# Interface replacements in a minibinder against a Nevskiaceae acylphosphatase

A loop phenylalanine with several arginines nearby marked the site studied on the target, an acylphosphatase from Nevskiaceae. The starting design was a 78-residue minibinder. All structures and effects described here were predicted, and none was measured.

Target sequence: MSKSYRFVVTGRVQGVFFRRATQQRALQAGLDGWVRNRTDGAVEGRVCAADAAALDAFRTWLLRGPDRAQVQALQWEDCEDHLEPGFEVRG

Starting binder sequence: SMTMPELEKEVLKLGRFMIEKLKKSKDEQDKAAVKLIKNAQKQKKDKGSISDSDTKYIYKNIKTLFPDDFKEYQKLYQ

Modelled complex:
Amino acid sequence: MSKSYRFVVTGRVQGVFFRRATQQRALQAGLDGWVRNRTDGAVEGRVCAADAAALDAFRTWLLRGPDRAQVQALQWEDCEDHLEPGFEVRG
Amino acid sequence: SMTMPELEKEVLKLGRFMIEKLKKSKDEQDKAAVKLIKNAQKQKKDKGSISDSDTKYIYKNIKTLFPDDFKEYQKLYQ
């Protein structure tokens, strides 16, 4: 049974390749979902997988982010979203 | 395996390839990659070298975040 989560990452998280890095990590881990920049400076998205360990590792990575990112906070909440296969950068 | 001068030379060559590939892209992250590389080219011109930190950052980011472009570069130059 797959589980889905919504996430919001705040801090100095735009302009450091956060979205592309998130996509690559998710694809390498077999996760489905998407990521985008928000107009308020946050990065947000959705993630889904059946593998709970893969989801936990992804959550842990989001707390760090790619090189030169400065993550101040991560919101991570269960959701009921149905996600297309693959992991997409939406904007 | 590469020394820093060798890596700098590689980053400058890879950077010219990436600028050509991405110069017309409207994607924000592609534009950011081009800007990062152009700033490195300016460092080289103005100061004679790219900082070791920026050299490593550029190489790692292109290799890991633009893997298809990196593979294409390797085919052309290796």

That phenylalanine, target F17, lay against binder Q29, A32, A33 and L36 of helix 2, L65 of helix 3 and F66 of the following loop. Around it, binder E28, D30, D54 and K60 formed salt bridges with target R19, R20, R68 and D67, respectively. Each mutant was made from and compared with the current lead, initially the starting design.

## Q29W

Binder Q29 rested against target F17, R19 and R20 and hydrogen-bonded to the R20 backbone. With tryptophan in its place, the predicted hold on the target was far looser. The mutant could not be placed reliably on the target. A bulky ring probably suited this partly polar spot poorly.

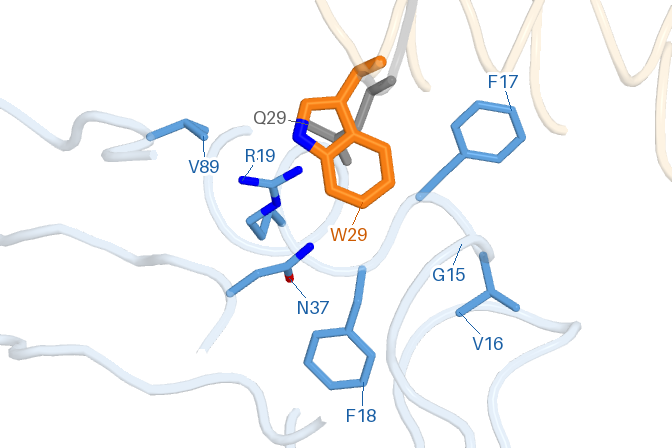
Q29W near target G15 to R19, with the old side chain in gray, the new one in orange and target residues in blue. Only one of the repeated predictions is pictured each time, with dashes for its possible hydrogen bonds; some don't hold up in repeat predictions, and the text doesn't count them.

## E28F

Phenylalanine replaced binder E28, the helix 2 residue that paired with target R19. Introduced into the binder, E28F gave a severely compromised predicted affinity. No dependable bound arrangement emerged, although removing a negative charge near the target's arginines may have contributed.

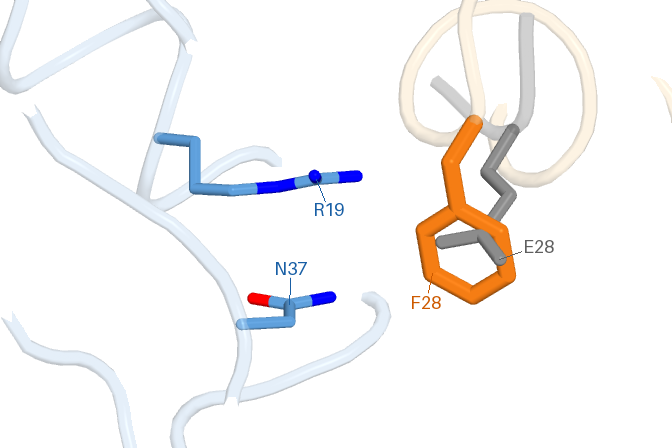
E28F shown with target R19 and N37.

## L65N

L65N replaced a binder leucine that lay against target F17, R20 and A21 and hydrogen-bonded to R20 through its backbone. Set against the current lead, the mutant was predicted to be a far weaker binder. Its position on the target was uncertain. Polar asparagine presumably could not supply the nonpolar surface that leucine offered to F17 and A21.

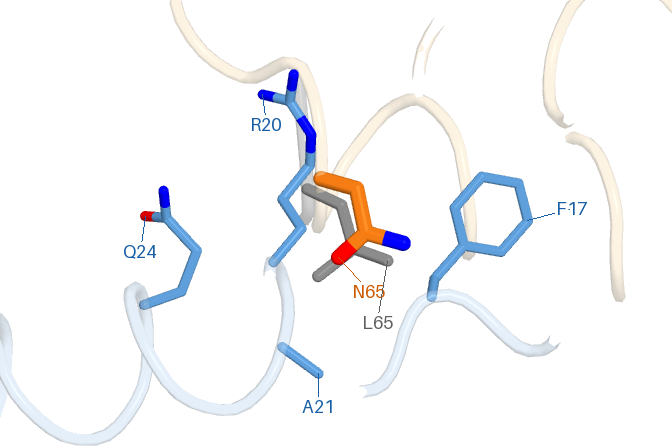
L65N superimposed on the earlier design's pose, with target F17, R20, A21 and Q24.

## Y57N

Binder Y57, in helix 3, leaned on target D67 and R68. Changing it to asparagine greatly loosened the modelled hold. No trustworthy complex was obtained, but the short amide probably could not cover this target loop as the tyrosine ring had.

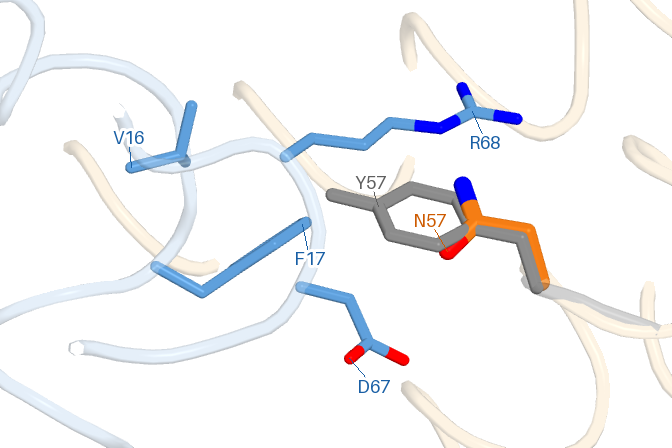
Y57N superimposed on the earlier design's pose, with target V16, F17, D67 and R68.

## A33I

Isoleucine replaced binder A33, a small helix 2 residue touching target F17. The replacement improved the predicted affinity, and the mutant became the current lead. I33 still met F17, while binder Y57 and N61 now reached it too and binder P67 touched target Q24. The larger nonpolar side chain likely filled space beside the ring and helped both helices settle around it.

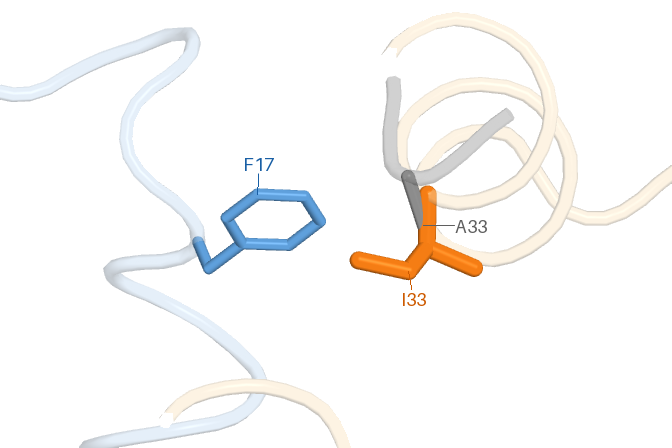
A33I shown with target F17.

## Q29E and F66W

Glutamate replaced binder Q29, which contacted target F17, R19 and R20, and tryptophan replaced binder F66, which in the current lead touched only R20. The double mutant was predicted to be a stronger binder, and both replacements were carried forward.

E29 kept the glutamine's contacts, including the hydrogen bond to the R20 backbone. W66 reached both F17 and R20, and binder D27 gained a salt bridge with R20. Added negative charge near the arginines and a broader ring beside F17 were both plausible causes, but their contributions could not be separated.

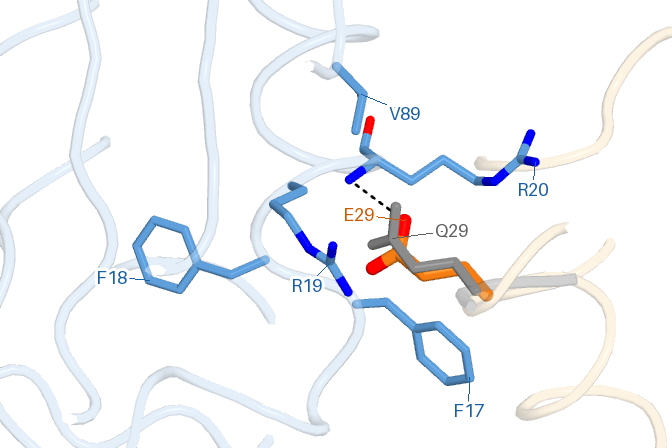
Q29E shown with target F17, F18, R19, R20 and V89.

## D54Y

Binder D54, in helix 3, formed a salt bridge with target R68. With tyrosine there, the predicted hold was looser. Y54 made no lasting contact, and the hydrogen bond from binder S53 to R68 disappeared, as did the contact of binder Y57 with target D67. The charge pair may have kept helix 3 aligned with this target loop.

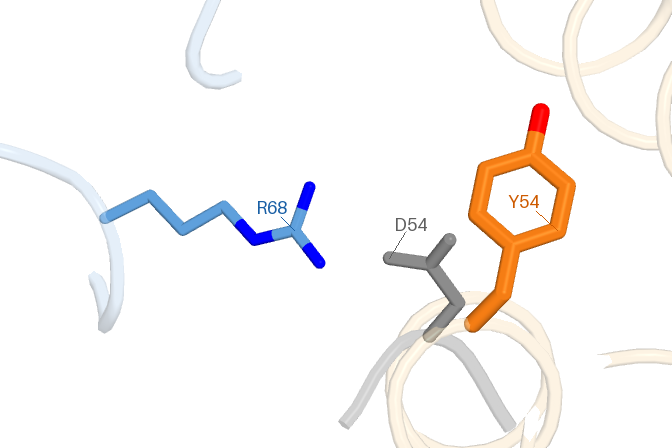
D54Y shown with target R68.

## Y57V

Valine replaced binder Y57, which by now spanned target F17, D67 and R68. Once introduced, Y57V sharply reduced the computed affinity. V57 had no persistent contact with the target. Binder S53 and D54 lost their bonds to R68 and binder D27 its bridge to target R20, although binder E29 gained a hydrogen bond to the target R19 backbone. Valine was probably too short to connect the two target loops.

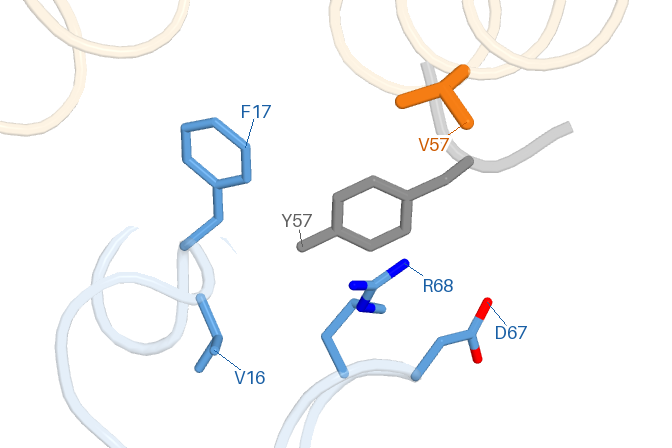
Y57V shown with target V16, F17, D67 and R68.

## A32L

A32L enlarged a binder alanine in helix 2 that touched only target F17. Compared with the current lead, the mutant was a stronger predicted binder, and it took over as lead. L32 contacted target G15 as well as F17. Binder E29 gained a hydrogen bond to the target R19 backbone, while binder D27 lost its bridge to target R20. Because glycine leaves the main chain exposed, leucine could plausibly fit closely against the loop there.

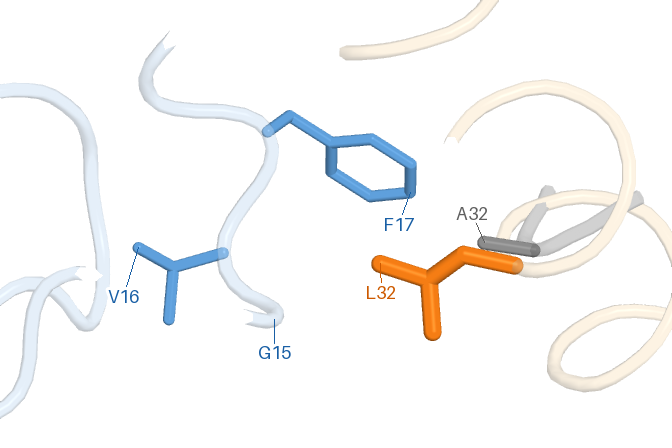
A32L shown with target G15, V16 and F17.

## E29D

In the current lead, binder E29 lay against target F17, R19 and R20, hydrogen-bonded to the backbone of F18, R19 and R20, and formed a salt bridge with R19. Shortening it to aspartate left the predicted hold about the same, and E29 was retained.

D29 kept the salt bridge and the packing against F17 and R20, but not the backbone hydrogen bonds. Binder D27 paired with R20 again, and the backbone of binder T64 hydrogen-bonded to target Q24. The preserved charge and these new contacts may have offset the losses.

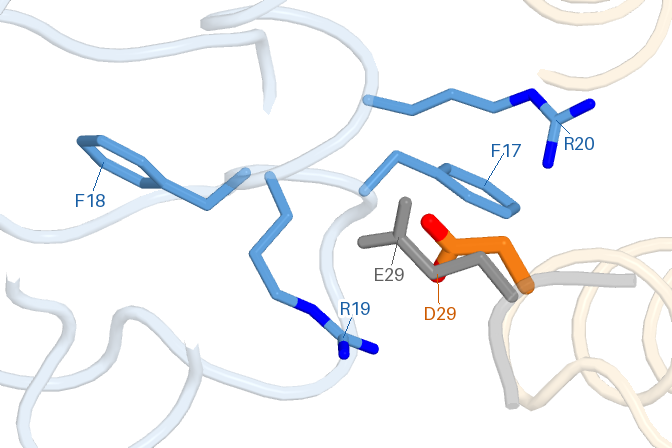
E29D shown with target F17, F18, R19 and R20.

## L36V

Valine replaced binder L36, which met target F17 from helix 2. The predicted affinity was roughly conserved, and the current lead kept its leucine. V36 only grazed F17, and binder E29 lost its hydrogen bond to the target R19 backbone. Close packing from position 36 therefore appeared to contribute little.

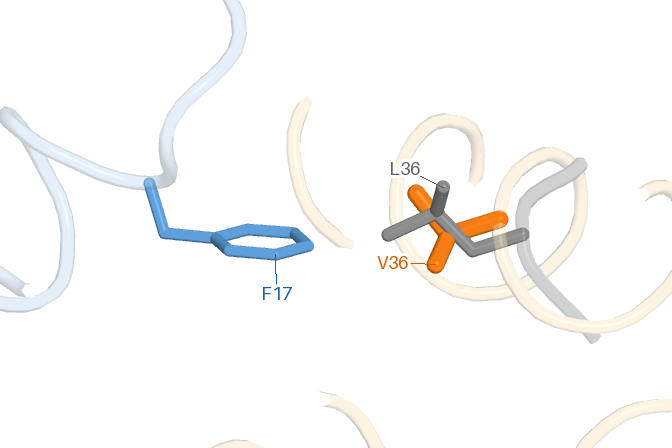
L36V shown with target F17.

## Y57W

Y57W placed a larger ring where the binder's tyrosine contacted target F17, D67 and R68. Set against the current lead, the mutant was predicted to bind far more weakly. W57 kept F17 and R68 but lost D67, while binder P67 gained a contact with target Q24. These modest shifts did not explain so large a drop. Together with the asparagine and valine mutants, the result suggested a need for tyrosine's particular shape, and perhaps its hydroxyl.

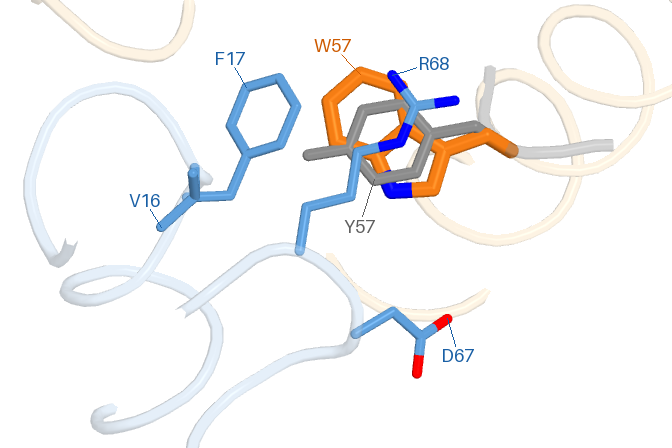
Y57W shown with target V16, F17, D67 and R68.

## L32Y

Binder L32 covered target G15 and F17. Changing it to tyrosine loosened the predicted hold. Y32 touched only F17, and binder E29 lost both its salt bridge with target R19 and its hydrogen bond to that residue's backbone. The rigid ring probably followed the loop less well than leucine and disturbed the nearby glutamate.

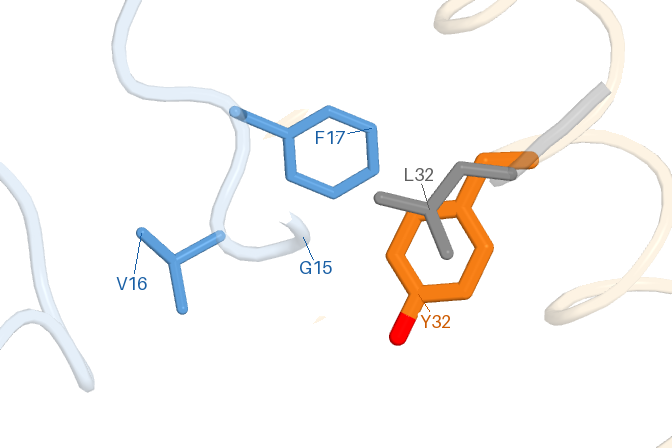
L32Y shown with target G15, V16 and F17.

## E29M and L32M

Methionines replaced binder E29, which engaged target F17 through R20, and binder L32, which covered target G15 and F17. Introduced together, they severely compromised the predicted affinity. M32 kept the leucine's contacts, whereas M29 retained only the packing against F17 and R20, and binder D30 lost its salt bridge with R20. Loss of polar interactions at position 29 was the likelier cause, although neither replacement was tested alone.

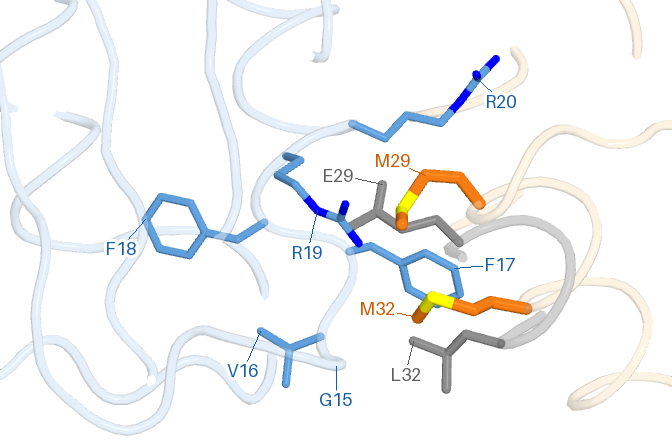
E29M and L32M shown with target G15 to R20.

## E28R and D30G

Arginine replaced binder E28, by now only in marginal contact with target R19, and glycine replaced binder D30, which paired with target R20. Relative to the current lead, the double mutant was a far weaker predicted binder. R28 hardly reached R19 and G30 had no stable contact, though binder D27 formed a bridge to R20. Charge repulsion, the lost D30 pairing and glycine's tendency to destabilize helices could each have contributed.

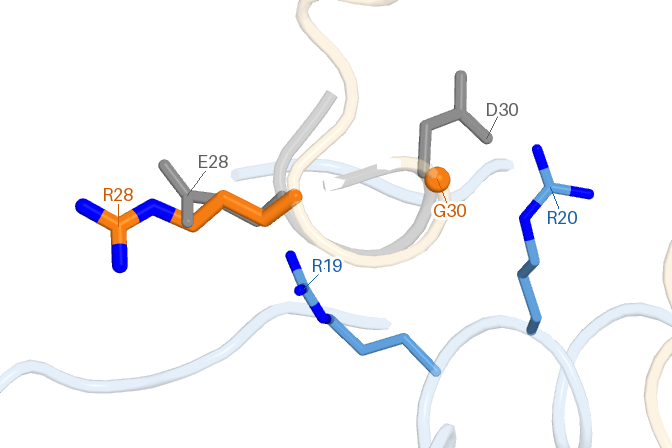
E28R and D30G shown with target R19 and R20.

## N61F

Binder N61, in helix 3, bordered target F17. With phenylalanine there, the modelled hold was looser. F61 still touched F17, but binder Y57 no longer did, and binder S53 and D54 lost their bonds to target R68. New contacts of binder D27 with target R19 and binder P67 with target Q24 evidently did not compensate. The added ring may have crowded Y57 and shifted helix 3.

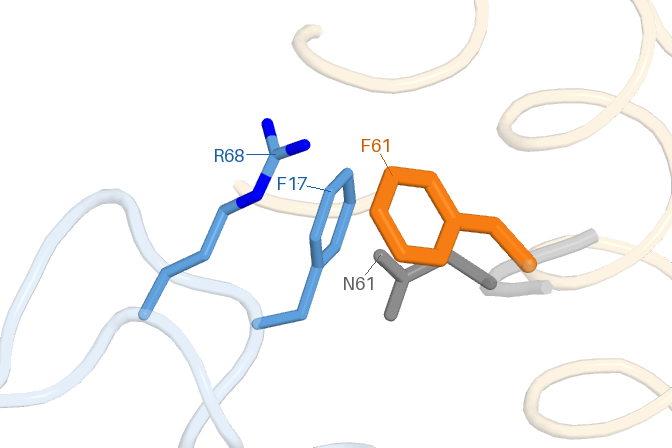
N61F shown with target F17 and R68.

## The design carrying Q29E, A32L, A33I and F66W

The best design overall was the lead established by A32L, which also carried Q29E, A33I and F66W. It was predicted to bind far better than the starting design, and its interface was modelled with confidence.

Final binder sequence: SMTMPELEKEVLKLGRFMIEKLKKSKDEEDKLIVKLIKNAQKQKKDKGSISDSDTKYIYKNIKTLWPDDFKEYQKLYQ

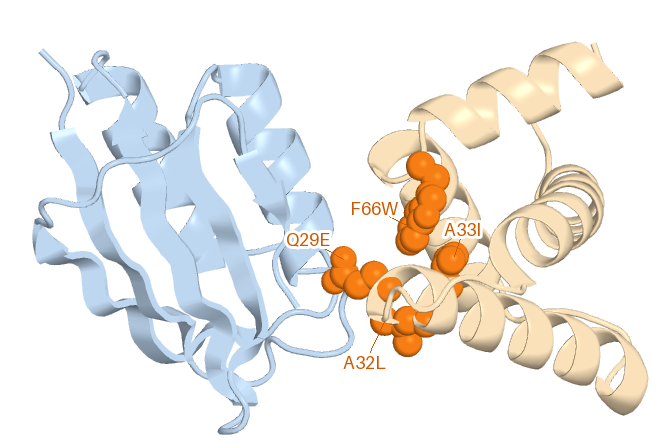
The final complex, with the target in pale blue, the binder in pale orange and the side chains of Q29E, A32L, A33I and F66W as orange spheres.

## What the predictions favored

The predictions favored enclosing target F17 with medium-sized aliphatic side chains: leucine at binder positions 32 and 65 and isoleucine at 33. Position 36 tolerated valine, and tryptophan at 66 was supported only in combination with E29. Extra bulk was not generally useful, since aromatic replacements at 28, 29, 32, 54 and 61 all weakened predicted binding.

Target R19 and R20 were best matched by an acidic patch at binder positions 28 to 30, with glutamate and aspartate serving about equally at 29. Mutants that put nonpolar residues, or arginine together with glycine, into this patch fared poorly.

At target D67 and R68, the predictions favored keeping binder D54 as the arginine's partner and tyrosine at 57, for which asparagine, valine and tryptophan were all poor substitutes. Binder S53 and K60 supplied further polar contacts to this loop, but their importance was not tested.